Biochemist: The target is adenylate kinase from Cytophagales: MKQILIIYGPPYSGSSHTGLQIADYYKGVSLSVSDLMRKEVREKSKLGSLLSSYIQKGQVIPLSVTEQLLYESFKQHQNEELLVFINFPKNTSEAESIAEIAPLFGYQNINTVSLVINEQMIIERMQQANTHDVEAIWEKLESYYTNISFVINHYEETGILQVIDFSENVNFLVEEISKSTGLKVTP

The starting minibinder is: NKEEKFSKRLERVMELLEKYFKNNGKSIPPSMYRLLYQEAKEKLEEDEDEDVEDIAIDILLDFFYL

Structural biologist: All structures and outcomes here are computed, with binding judged from predicted interfaces rather than measured.

Biochemist: Do glutamate in place of Asp58 and glycine in place of Leu66 make this a better binder?

Structural biologist: Yes, a better one, by prediction. In the binder's third helix, Glu58 still lies against target Arg38 and pairs with target Arg42, but loses the salt bridge to Arg38. Binder Glu50 loses its bridge to Arg42. The terminal residue only grazes the target either way, while binder Ile57 and Tyr65 gain contacts with target Gln56 and Ile61, respectively. Neither mutation can take sole credit, and both enter the parent, the best design so far.

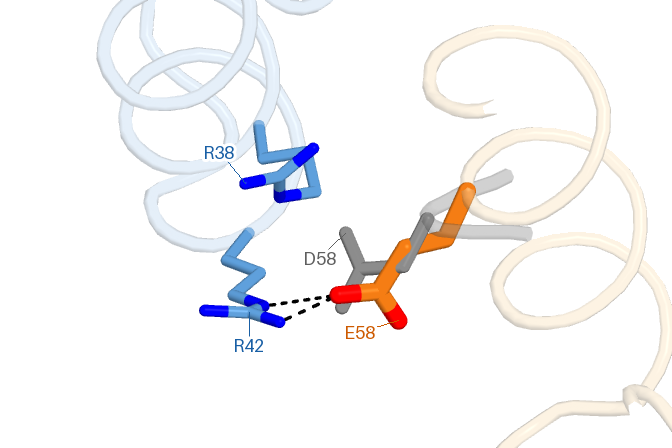
Glutamate in place of Asp58 beside target Arg38 and Arg42, with the old side chain gray, the new one orange and target residues blue. In every panel, a dashed line is a polar contact in that particular model; some don't hold up in repeat predictions, and the text doesn't count them.

Biochemist: How does a design with aspartate in place of Asn23 and histidine in place of Glu53 compare with the parent?

Structural biologist: Its predicted affinity falls short. Both original residues hydrogen-bond to target Gln56, Asn23 through that residue's backbone. Aspartate lacks asparagine's hydrogen-bond donor, which may matter, but the complex is too uncertain to show new contacts. The parent stays.

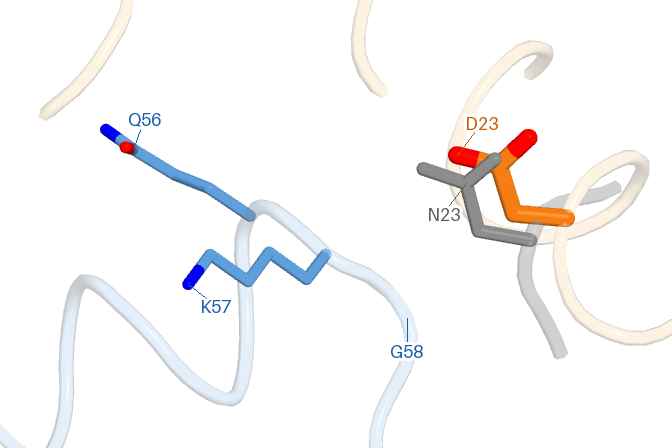
Aspartate in place of Asn23, with target Gln56, Lys57 and Gly58.

Biochemist: Consider glutamate in place of Asp62. Does it raise, lower or preserve binding?

Structural biologist: It preserves predicted binding. The longer acid keeps the salt bridge to target Arg38, though it no longer rests against that residue. Either acid apparently serves, and Asp62 stays.

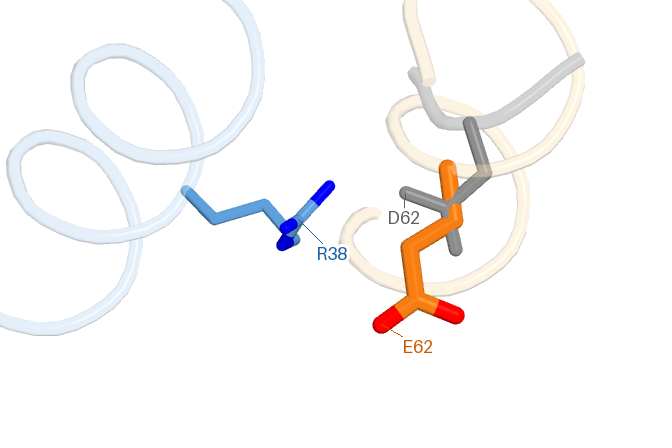
Glutamate in place of Asp62, with target Arg38.

Biochemist: Do threonine in place of Asn24, arginine in place of Glu58 and lysine in place of Tyr65 improve recognition?

Structural biologist: No, predicted recognition worsens greatly, and no reliable binding arrangement emerges. In the parent, Asn24 touches target Gly58, Glu58 pairs with target Arg42, and Tyr65 covers target Met37 and Ile61. Facing arginine with arginine and putting charge on a hydrophobic patch could both hurt. All three are dropped.

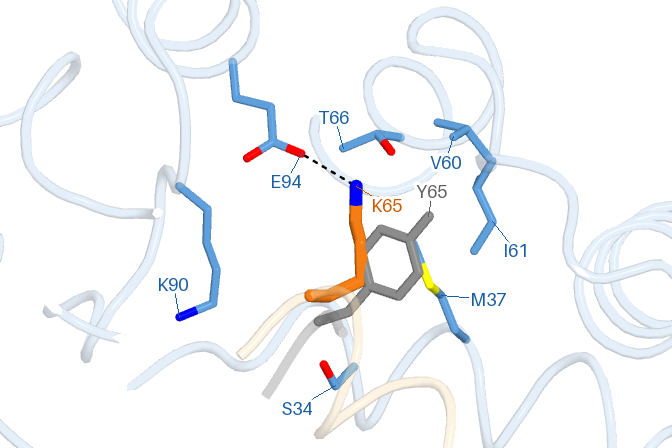
Lysine in place of Tyr65, with target residues including Met37, Ile61 and Lys90.

Biochemist: Does the design with histidine in place of Asn24 show enhanced affinity over the parent?

Structural biologist: No, predicted affinity is comparable. This first-helix position keeps its contact with target Gly58 and adds a hydrogen bond to the backbone of target Ile55. Binder Gly66 also bonds to target Lys90. Extra hydrogen bonds need not pay, perhaps because they replace bonds to water. Asn24 stays.

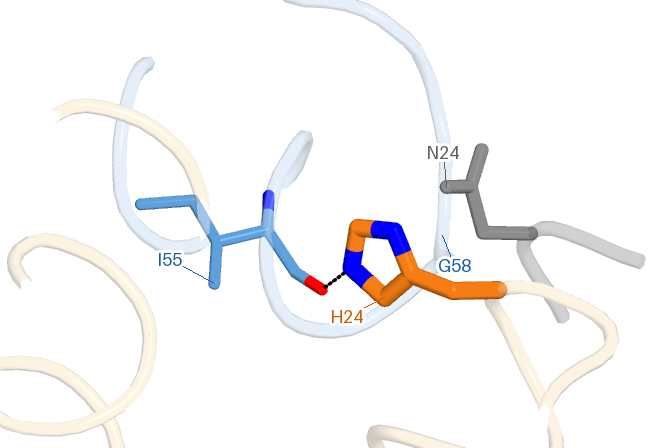
Histidine in place of Asn24, with target Ile55 and Gly58.

Biochemist: Do leucine in place of Tyr20, phenylalanine in place of Leu61 and leucine in place of Gly66 make a better binder?

Structural biologist: No, a far worse one is predicted, with no dependable placement on the target. In the parent, Tyr20 meets target Gln56, Leu61 nestles among target Met37, Arg38 and Ile55, and Gly66 makes only glancing contact. Phenylalanine may crowd that hollow, but the effects cannot be separated. None is kept.

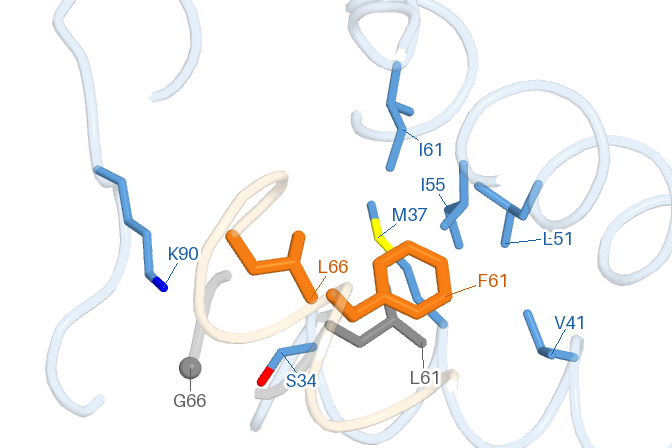
Phenylalanine in place of Leu61 and leucine in place of Gly66, with target residues including Met37, Ile55 and Lys90.

Biochemist: How does phenylalanine in place of Arg34 compare with the parent?

Structural biologist: It falls short in predicted affinity. From the binder's second helix, Arg34 forms a salt bridge with target Asp133. The new complex is poorly defined, but a neutral ring cannot supply that pairing, which probably explains the loss. Arg34 stays.

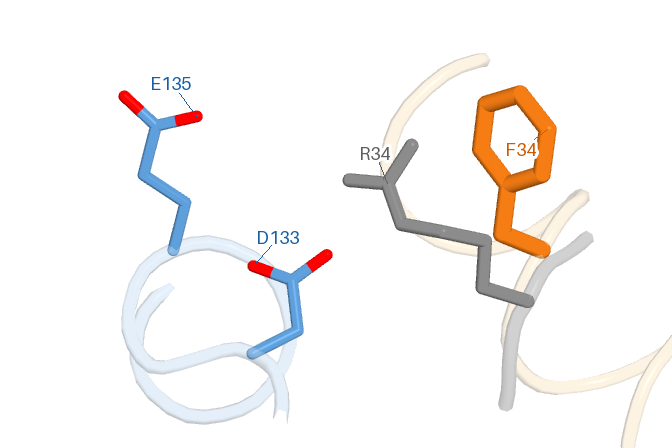
Phenylalanine in place of Arg34, with target Asp133 and Glu135.

Biochemist: Consider leucine in place of Glu50. Does it raise, lower or preserve binding?

Structural biologist: It raises predicted binding. This loop glutamate has no lasting target contact in the parent, whereas leucine leans against target Arg42, whose long side chain offers some nonpolar surface. Binder Asn24 gains a hydrogen bond to the backbone of target Gly58, and binder Gly66 one to target Lys90, although binder Leu61 leaves target Arg38. Replacing an idle charge with a contact plausibly helps. Leu50 joins the parent.

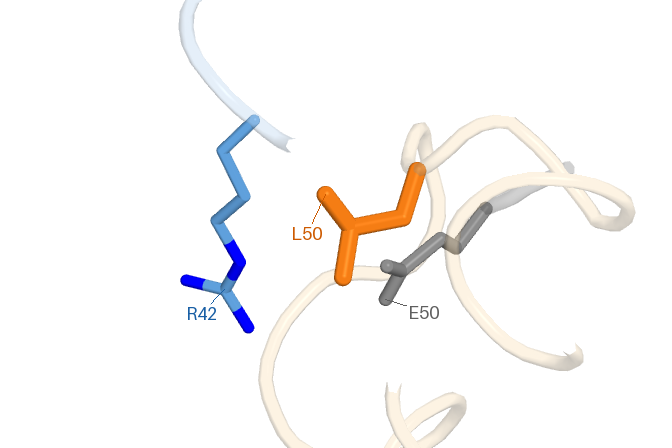
Leucine in place of Glu50, with target Arg42.

Biochemist: Do phenylalanine in place of Lys19, leucine in place of Asp54 and isoleucine in place of Leu60 improve recognition?

Structural biologist: Yes, predicted recognition improves greatly. Lys19 has no stable partner, but Phe19 lies across target Lys57 and Gly58. Leu54 gives up the aspartate's salt bridge to target Lys44 and only brushes target Val41 and Arg42. Ile60 keeps the contact with target Ile55.

Binder Tyr20 shifts from target Gln56 to Ile55 and Gly58, and hydrogen-bonds to the backbone of target Gln59. Binder Asn23 loses its bond to Gln56, and Asn24 its packing against Gly58. Aromatic cover over this target loop may drive the gain, though no mutation is isolated. All three carry forward.

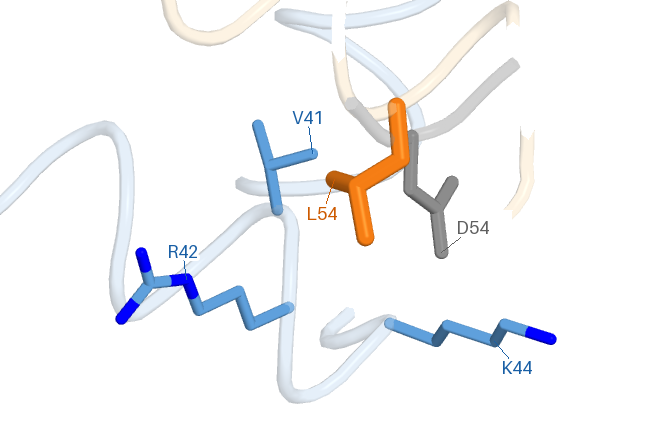
Leucine in place of Asp54, with target Val41, Arg42 and Lys44.

Biochemist: Do leucine in place of Asn23 and glutamate in place of Ile57 enhance affinity over the parent?

Structural biologist: No, predicted affinity is greatly diminished. Leu23 adds target Lys57 to its contact with Gly58, but binder Phe19 loses both, and Tyr20 loses Gly58. Glu57 hydrogen-bonds to target Ser52 and Gln56 while giving up the isoleucine's contact with target Val41. Charge beside a hydrophobic patch and displaced aromatic rings are both plausible costs. The parent stays.

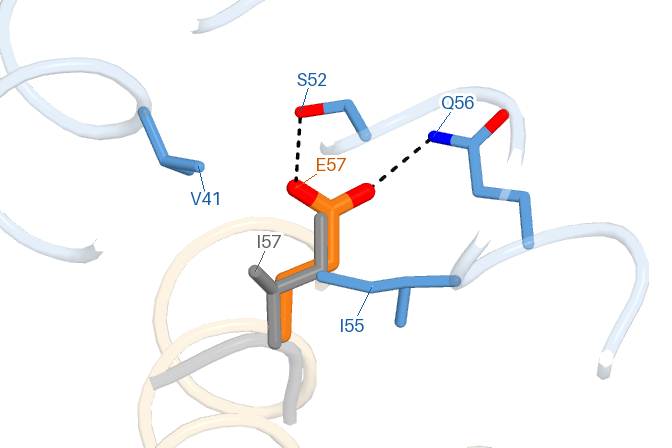
Glutamate in place of Ile57, with target Val41, Ser52, Ile55 and Gln56.

Biochemist: Do aspartate in place of Asn23 and tyrosine in place of Leu35 make a better binder?

Structural biologist: No, a far worse one, by prediction. Asp23 still touches target Gly58. Tyr35 keeps the leucine's contact with target Ala136 and adds packing and a hydrogen bond with target Tyr12. These contacts do not explain the drop. Both designs with Asp23 fare poorly, but it never appears alone. Neither mutation is kept.

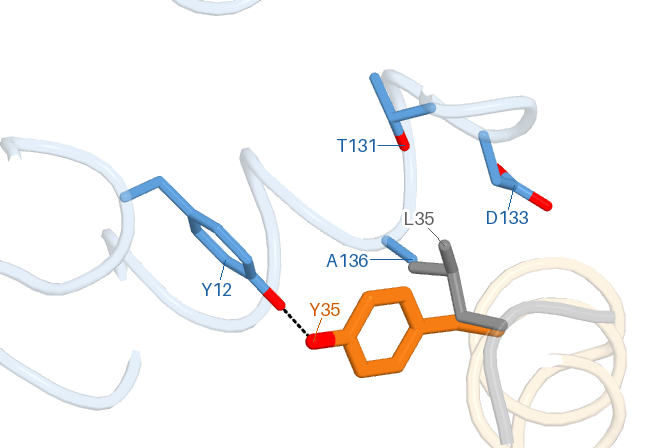
Tyrosine in place of Leu35, with target Tyr12, Thr131, Asp133 and Ala136.

Biochemist: How does a design with glutamine in place of Arg34 and tyrosine in place of Ile57 compare with the parent?

Structural biologist: It falls far short in predicted affinity. Gln34 loses the salt bridge to target Asp133, echoing the phenylalanine result. Tyr57 still meets target Ser52 and Ile55 but, like glutamate there, misses Val41. Binder Glu53 also loses its hydrogen bond to target Gln56. Either mutation could contribute, and both are dropped.

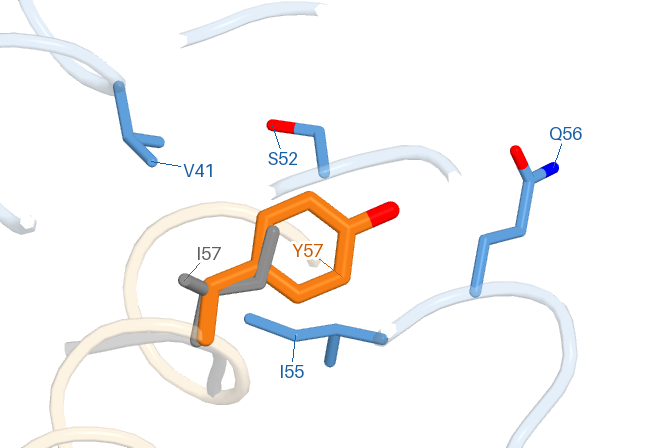
Tyrosine in place of Ile57, with target Val41, Ser52, Ile55 and Gln56.

Biochemist: Consider aspartate in place of Leu50 and isoleucine in place of Leu61. Do they raise, lower or preserve binding?

Structural biologist: They raise predicted binding. Leu50 no longer holds a target contact in this parent, whereas Asp50 forms a salt bridge with target Arg42. Binder Ile61 keeps target Met37, Arg38 and Ile55 and also reaches Ser34, while binder Asp62 settles against Arg38. Position 50 thus seems to reward engaging Arg42, by packing or by charge, though the isoleucine may share the credit. Both join the parent.

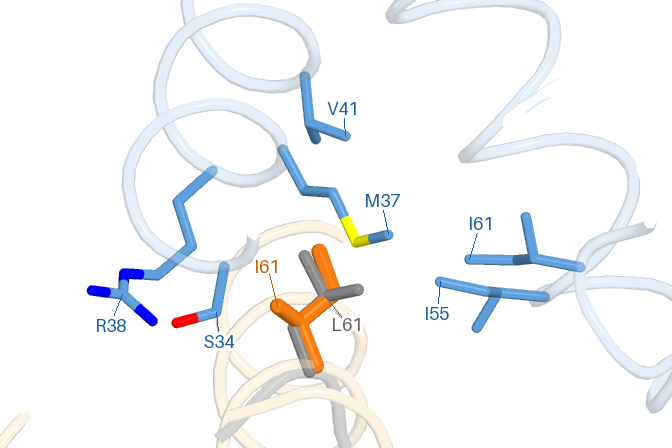
Isoleucine in place of Leu61, with target residues including Ser34, Met37, Arg38 and Ile55.

Biochemist: Do serine in place of Asn1, proline in place of Ser27 and leucine in place of Ile28 improve recognition?

Structural biologist: No, predicted recognition is about the same. These loop positions make no persistent target contact before or after. Binder Pro29 and Ser31 pick up contacts with target Glu139, without evident benefit. The parent stays.

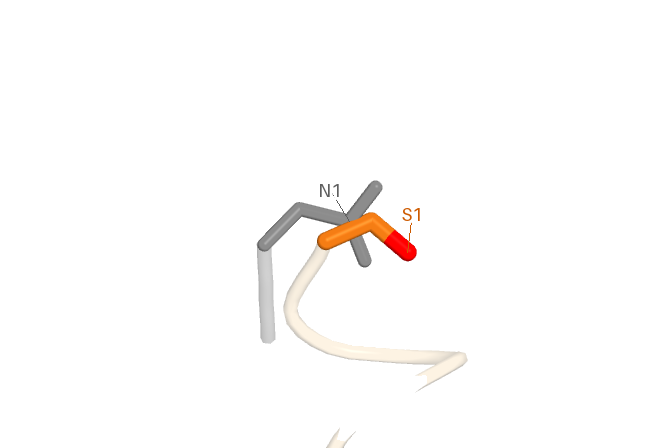
Serine in place of Asn1, with no target residue close enough to draw.

Biochemist: Do methionine in place of Asn24 and alanine in place of Ser31 enhance affinity over the parent?

Structural biologist: No, predicted affinity is comparable. Met24 trades a hydrogen bond to the backbone of target Gly58 for contact with target Gln59 and Val60. Ala31 still sits against target Glu135 and Ala136 but loses the serine's bond to the Ala136 backbone. Those bonds may be dispensable, or offset by new packing. Neither mutation is kept.

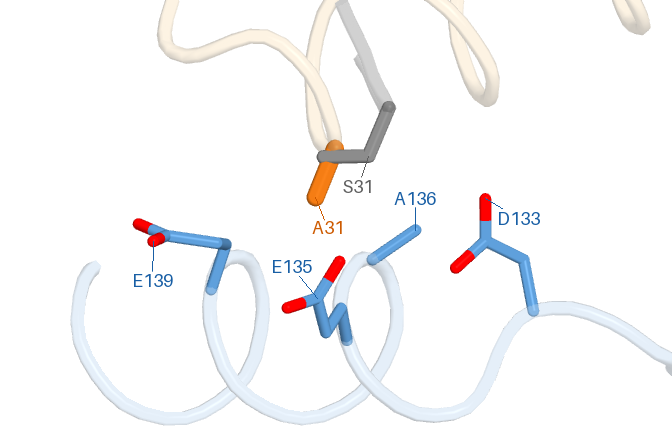
Alanine in place of Ser31, with target Asp133, Glu135, Ala136 and Glu139.

Biochemist: Which design is best overall?

Structural biologist: The one carrying Phe19, Asp50, Leu54, Glu58, Ile60, Ile61 and Gly66. It is predicted to bind far better than the start, with a confidently modelled interface: NKEEKFSKRLERVMELLEFYFKNNGKSIPPSMYRLLYQEAKEKLEEDEDDDVELIAIEIIIDFFYG

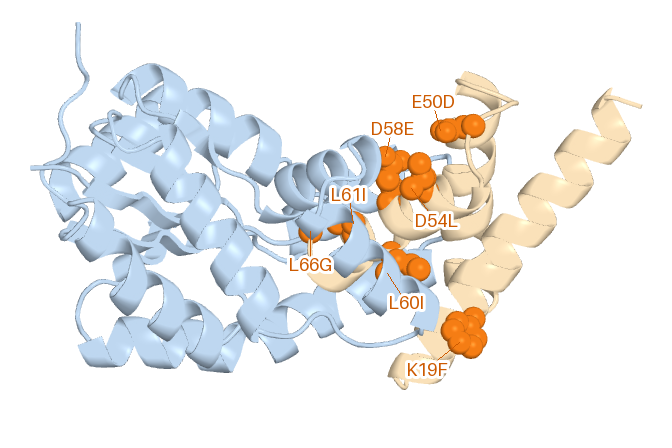
The final complex, with the target pale blue, the binder pale orange and side chains that differ from the start as orange spheres.

Biochemist: What does this target want from a binder?

Structural biologist: The predictions favor aliphatic side chains at binder positions 57, 60 and 61, against target Met37, Val41 and Ile55, with binder Tyr65 covering target Met37 and Ile61. They favor aromatic rings at binder 19 and 20, along the target's stretch from Ile55 to Gln59. They also favor complementary charges: acids at binder 50, 58 and 62 facing target Arg38 and Arg42, and arginine at binder 34 facing target Asp133. Binder positions 24 and 31 appear more tolerant.

They argue most directly against removing binder Arg34. Less certainly, since these mutations come in combinations, they disfavor replacing binder Asn23, positive charge at 58 or 65, an acid at 57, and bulky rings at 35, 57 or 61.